Reshaping a nanobody against the molecular chaperone Tir

The target was the molecular chaperone Tir from Burkholderiaceae, possibly just one domain of it.

Target sequence: MNVSKGFKDAFDRLIGEFGASIGIPDLEFDEDGLCHIRIDDSYPITFRRDDERYRLSTIGLISDSLPASLDSDFVHDILVANIAPLREDGPAIGVEPTSGTVVLYRNVPLSNLDMHSFQQMLGNFIELQKSWVDRFLEQPFRAV

Its site combined helical residues (F18, S21, I22, M115, H116, Q119, Q120, L122, G123, I126, E127, K130) with loop residues (G23, I24, I39, D40, S42), mixing hydrophobic surface with polar groups. The binder was a 112-residue nanobody, numbered sequentially along its chain, as was the target.

Starting nanobody: EVQLVESGGGLVQAGGSLRLSCVASGIDDKYGLMAWYRQPPGNERDWVATILASFTNYADSVKGRFTVSRDNAKNTLYLQMNSLEPEDTATYYCWDDQNKIWGQGTLVTVSS

All structures and outcomes here came from model predictions, and none was measured. Each mutant was built on the baseline, the best design so far, and compared with it. Swaps always refer to nanobody residues.

The first mutant combined T50N and N57T in CDR2 with Q98Y in CDR3, and computed binding fell sharply. T50 and N57 had hydrogen-bonded to the target backbone at S21 and I22, and Q98 to the target's H116 and Q119. The mutant had no reliable bound structure. Backbone bonds demand precise reach, which the replacements may have lacked, but no single swap could be blamed.

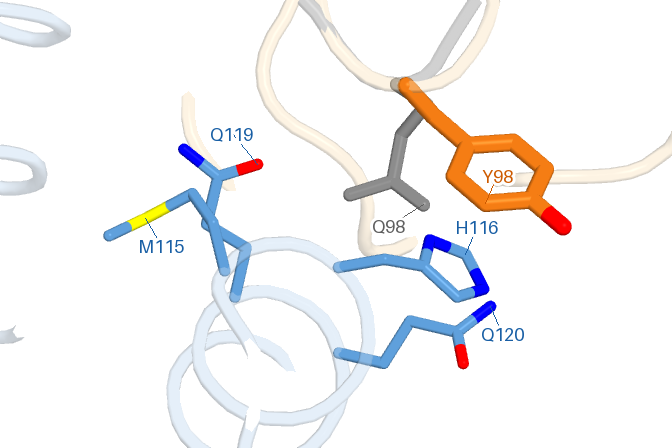
Q98Y beside target M115, H116, Q119 and Q120, with the old side chain gray, the new one orange and target residues blue. In every panel, a dashed line is a polar contact in that particular model; the text goes by what most predictions agree on, which may be fewer bonds.

S54D with N57H, both in CDR2, was predicted to be very harmful. S54 had only grazed the target, whereas N57 had bonded to the backbone of target I22 and rested against I39. No convincing complex emerged. A histidine ring may have fitted poorly where the small amide had sat.

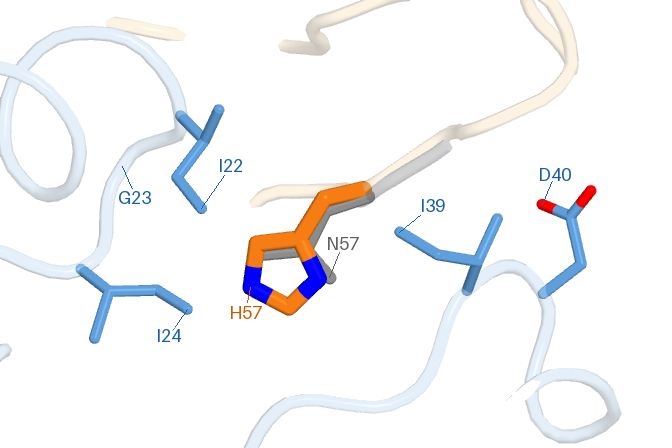
N57H near target I22, G23, I24, I39 and D40.

Pairing K30P in CDR1 with Q98D was expected to reduce affinity greatly. K30 had brushed target Q120 and E127, and Q98 had bonded to H116 and Q119. Proline restricts a loop and aspartate is shorter than glutamine, but with the mutant's placement uncertain, the cause stayed open.

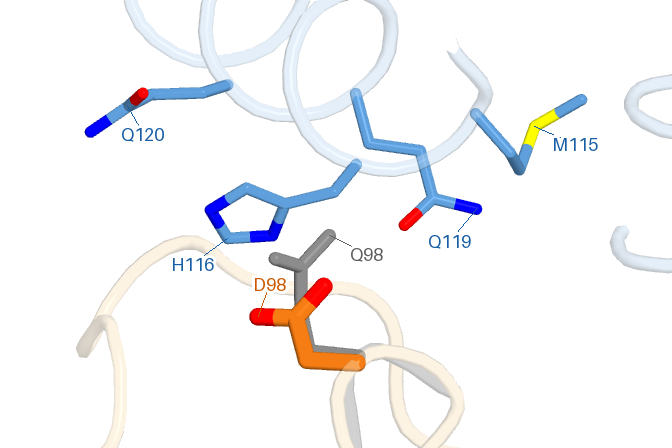
Q98D near target M115, H116, Q119 and Q120.

Computed binding dropped steeply with T50L and T56M in CDR2, and the model could not place the nanobody with confidence. T56 had scarcely met target I39 and S42. T50, however, had bonded to the backbone of S21, which a leucine side chain cannot do, making that swap the likelier cause.

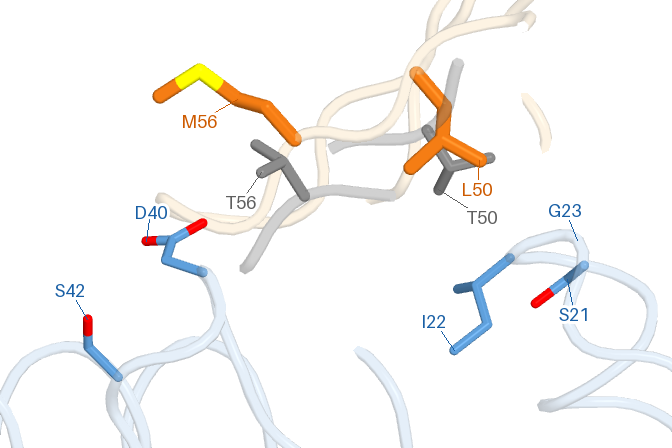
T50L and T56M with target S21, I22, G23, D40 and S42.

The mutant carrying F55L in CDR2 and Q98D was expected to enhance affinity, and it became the baseline. F55 had lain against target I22, I39, S42 and I126; leucine kept just I39 and I126, a natural aliphatic match. D98 retained the bond to H116 but gave up Q119. Fewer contacts did not explain the gain, though Q98D was evidently acceptable in this company.

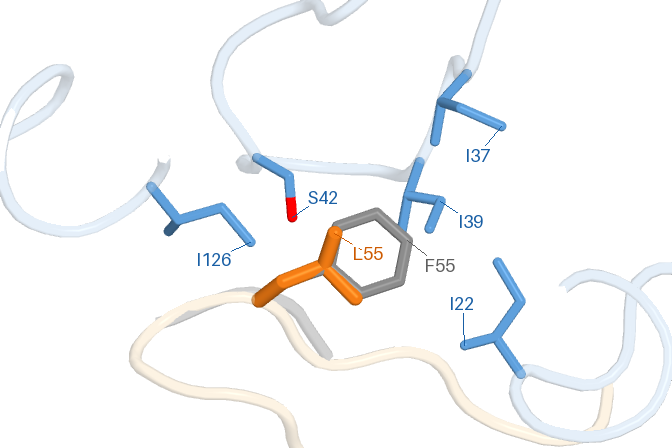
F55L among target I22, I37, I39, S42 and I126.

Y31N in CDR1, together with T50L and L55V, was expected to hurt badly. Y31 had covered target Q120, G123, N124 and E127, and no dependable structure showed what replaced those contacts. The mutant again removed the hydroxyl at 50 and also shortened the side chain facing target I39 and I126, so several causes were plausible.

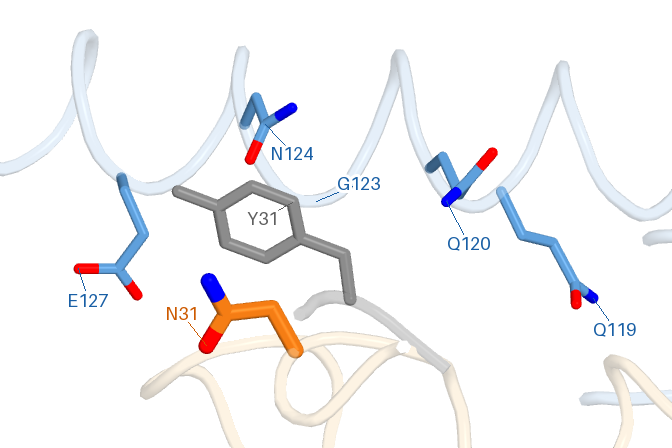
Y31N near target Q119, Q120, G123, N124 and E127.

D29R in CDR1 with L55V was predicted to be strongly harmful, leaving the binding geometry unresolved. In this baseline D29 only skimmed target H116 and Q120. Valine at 55 had now appeared in two poor mutants and may have been too short to span I39 and I126, although the charge reversal at 29 could also have mattered.

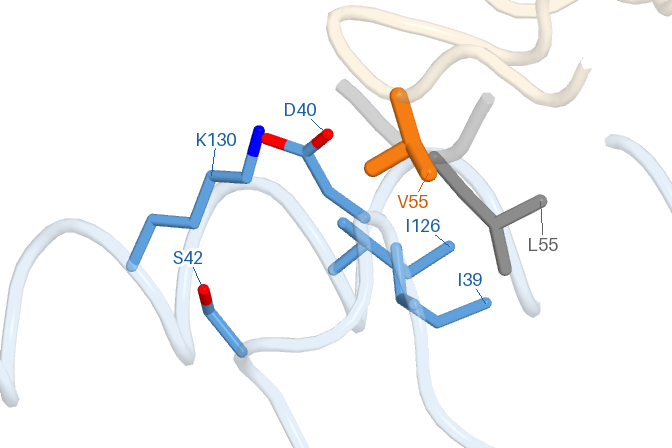
L55V near target I39, D40, S42, I126 and K130.

With T56I in CDR2 and N99R in CDR3, computed binding went up, and both swaps were carried forward. I56 stayed at the fringe, near target I39, D40 and S42, and neither residue at 99 made steady contact. Elsewhere, the nanobody's D97 gained a hydrogen bond to target S21, so the benefit may have been indirect.

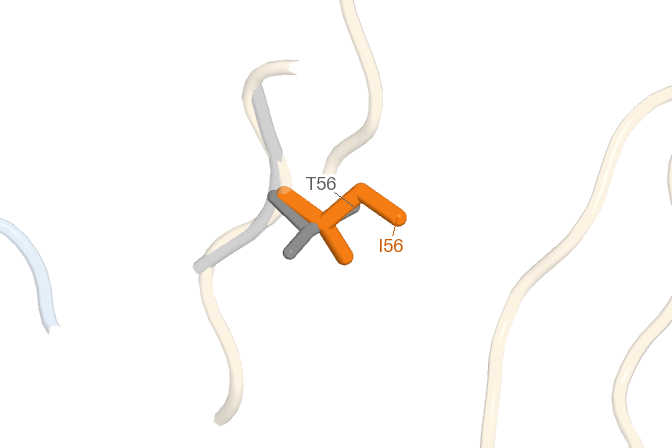
T56I, with no target residue close enough to be drawn.

The CDR1 swaps K30E and Y31L were predicted to be harmless, with no real gain, so the baseline stood. Y31 had packed along the target helix and bonded to Q120 and E127, yet neither new residue held a steady contact, and D97 lost its bond to S21. The tyrosine was apparently more dispensable than it looked.

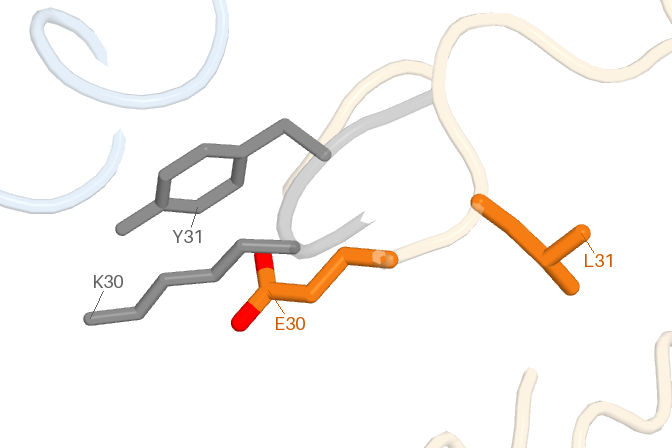
Y31L and K30E, with the old binder laid onto the new pose and no target residue close enough to be drawn.

Combining K30E and G32L in CDR1 with S54E was expected to cut affinity severely. E54 reached target I126 and K130, which serine had only grazed, while L32 hardly met Q120. E30 sat close to target E127, suggesting repulsion that had not been seen alongside L31. The nanobody also lost L33's backbone bond to Q119 and K100's salt bridge to E17.

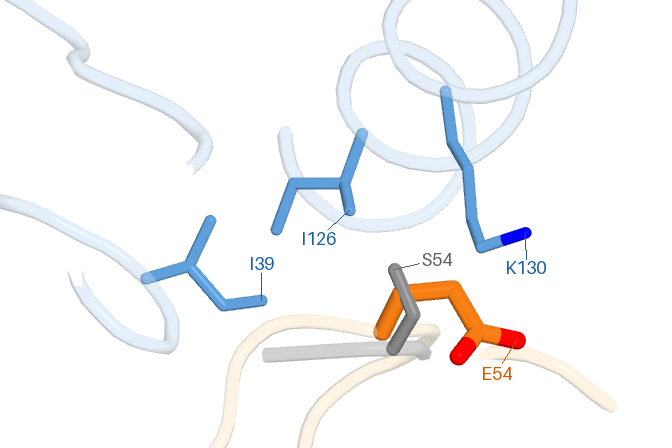
S54E near target I39, I126 and K130.

Computed binding went far down for Y31R and G32R in CDR1 with I56F. R31 bonded to and lay against target N124, giving up tyrosine's contacts with Q120, G123 and E127. R32 merely brushed Q119, and F56 settled against D40. Since L31 had shed the tyrosine's contacts harmlessly, the added bulk or positive charge was a likelier cause than their loss.

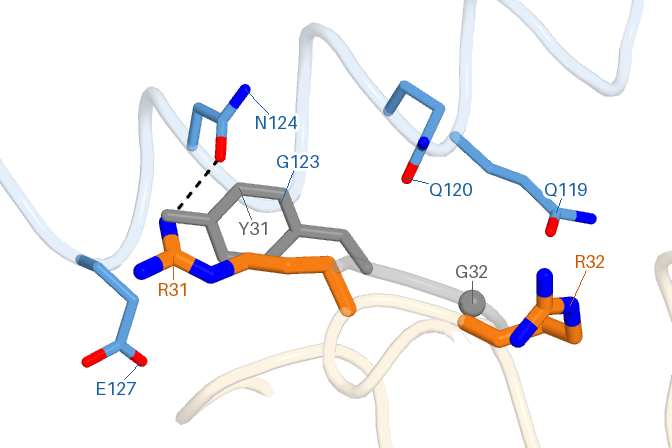
Y31R and G32R near target Q119, Q120, G123, N124 and E127.

In CDR3, D97T with D98Y was expected to hurt. Threonine lost the aspartate's hydrogen bonds to target S21 and Q119, and Y98 touched H116 without bonding to it. The nanobody's D29 gained a bond to H116, but L33 slipped off S21. A carboxylate can accept bonds from several donors at once, which probably suited position 97.

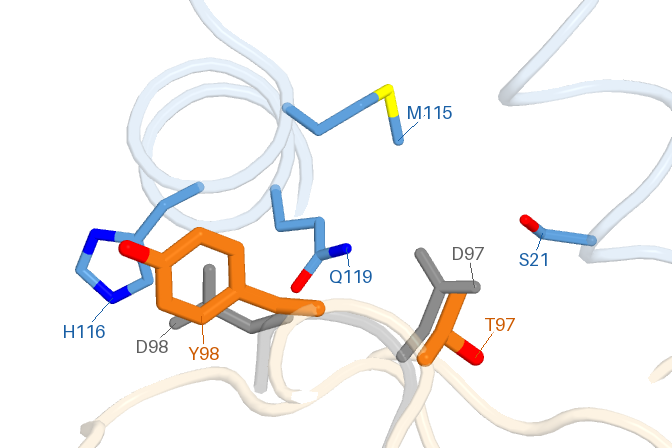
D97T and D98Y with target S21, M115, H116 and Q119.

D29E with D98V left computed binding about unchanged, and neither swap was kept. The longer E29 rested against target Q120, while V98 stayed on H116 without a hydrogen bond. The salt bridge from framework K63 to target D40 also disappeared. The bond at 98 thus seemed optional, pointing toward 97 as the source of the previous loss.

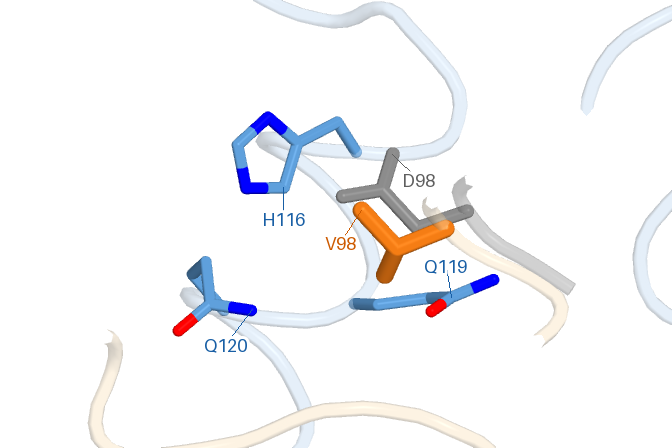
D98V near target H116, Q119 and Q120.

Three adjacent CDR1 swaps, K30P, Y31L and G32L, were predicted to be helpful and formed the new baseline. P30 and L31 made no steady contact, but L32 packed against target Q119 and Q120, which glycine had only skimmed. Each swap had appeared earlier in a mutant that brought no gain, suggesting that they reshaped the loop together.

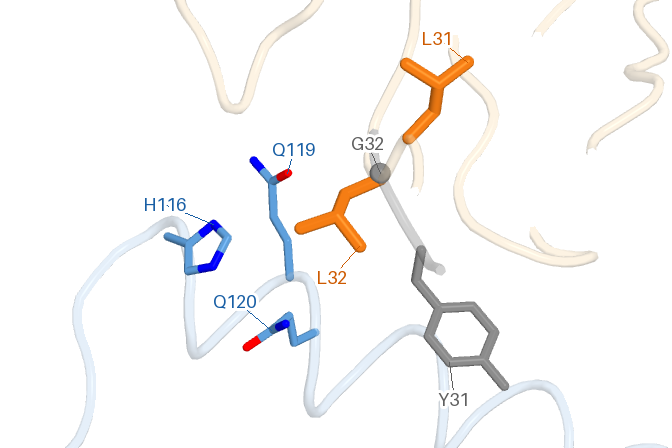
Y31L and G32L near target H116, Q119 and Q120, with the old binder laid onto the new pose.

S54T plus N57I was expected to reduce affinity markedly. The backbone of S54 had bonded to target E127, whereas T54 leaned on K130 instead. I57 touched target I22 but could not reproduce asparagine's bond to its backbone, and the nanobody's L52 lost contact with I126. Hydrophobic packing apparently could not replace those polar links.

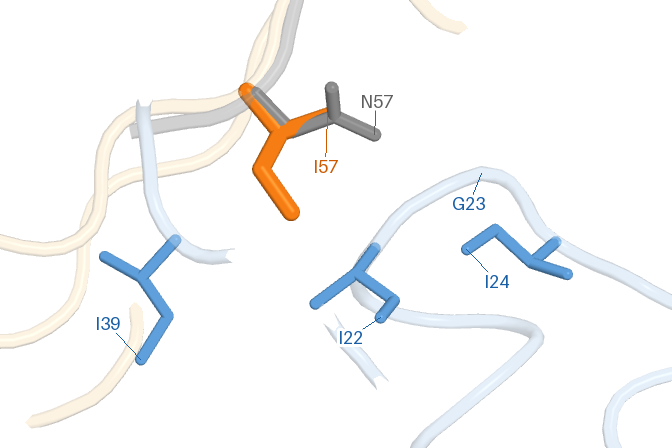
N57I near target I22, G23, I24 and I39.

For L33P in CDR1 with L55R, computed binding plunged and no trustworthy complex was found. L33 had packed against target F18, S21 and Q119 and bonded to Q119 through its backbone. Proline lacks a backbone NH, and arginine would bring charge to target I39 and I126, so either could have been responsible.

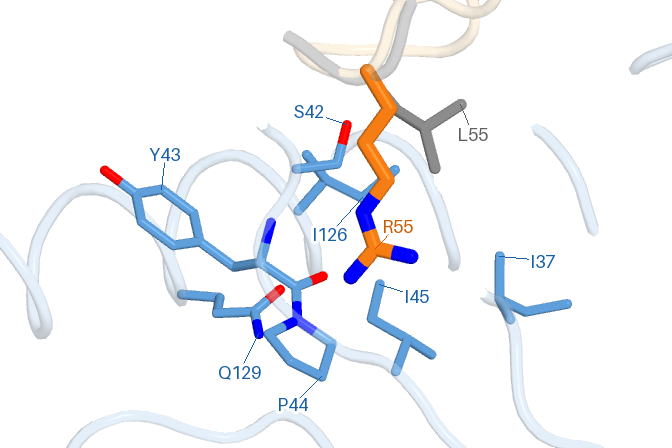
L55R near target I37, S42, Y43, I45 and I126, with the mutant laid onto the earlier design's pose.

L52F in CDR2 with D98P was predicted to be highly harmful. L52 had nestled against target L122, G123 and I126, and D98 had bonded to H116. The mutant's position was uncertain, but a rigid ring may have crowded the helix, or proline may have distorted CDR3.

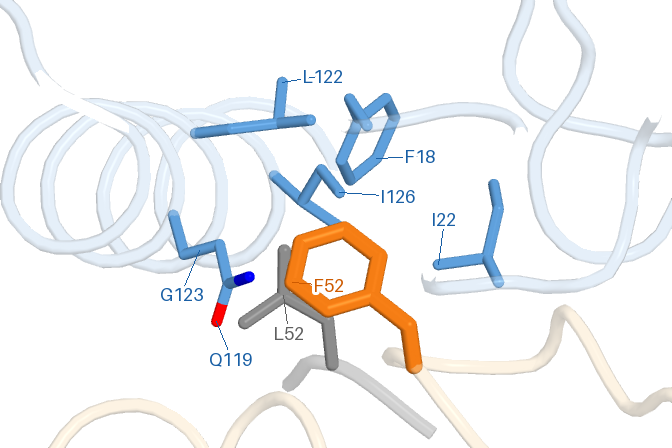
L52F among target F18, I22, Q119, L122, G123 and I126.

The combination of L33Y, A53N and I56S was expected to hurt considerably, and it yielded no credible bound arrangement. I56 had been peripheral, but L33 had fitted against target F18, S21 and Q119, and A53 against G123, I126 and E127. Larger, more polar side chains plausibly overfilled these close contacts.

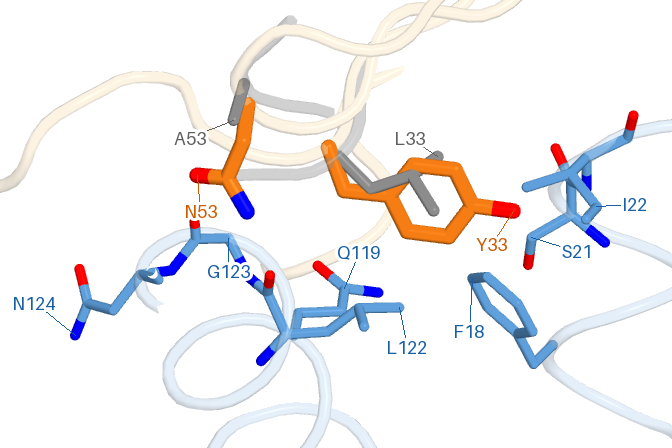
L33Y and A53N near target F18, S21, I22, Q119, L122 and G123, with the mutant laid onto the earlier design's pose.

The best design carried K30P, Y31L, G32L, F55L, T56I, Q98D and N99R. Its predicted binding was far better than the start's, and its interface was modelled with confidence.

Final nanobody: EVQLVESGGGLVQAGGSLRLSCVASGIDDPLLLMAWYRQPPGNERDWVATILASLINYADSVKGRFTVSRDNAKNTLYLQMNSLEPEDTATYYCWDDDRKIWGQGTLVTVSS

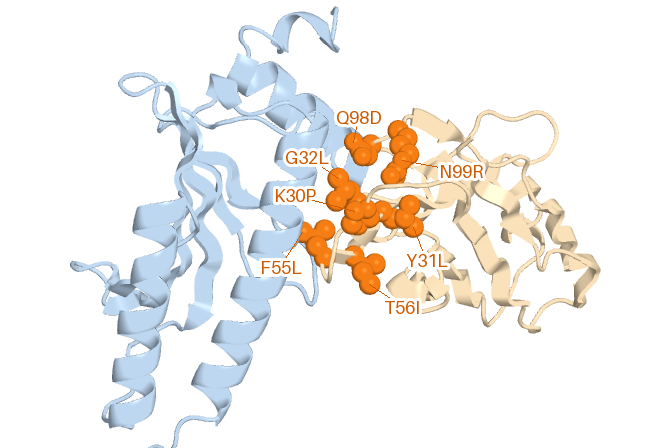
The final complex, with the target pale blue, the nanobody pale orange and side chains that differ from the start as orange spheres.

For this target, the predictions favored compact hydrophobic side chains against the helices and neighboring loop: nanobody L33 on target F18 and S21, L52 on L122 and G123, A53 on G123 and I126, and L55 on I39 and I126. Framework W47, never varied, covered target I22 and G23. In CDR1, they favored L32 on Q119 and Q120 when accompanied by P30 and L31.

They also favored short polar side chains: T50 and N57 bonding to the target backbone at S21 and I22, and D97 bonding to S21 and Q119. Nanobody S54 and K63 added links to target E127 and D40, while the bond from 98 to H116 seemed negotiable. Because swaps always came in groups, these preferences remained inferences. The predictions argued against replacing T50, N57 or D97, enlarging 33, 52 or 53, putting valine or arginine at 55, and bringing a negative charge close to target E127.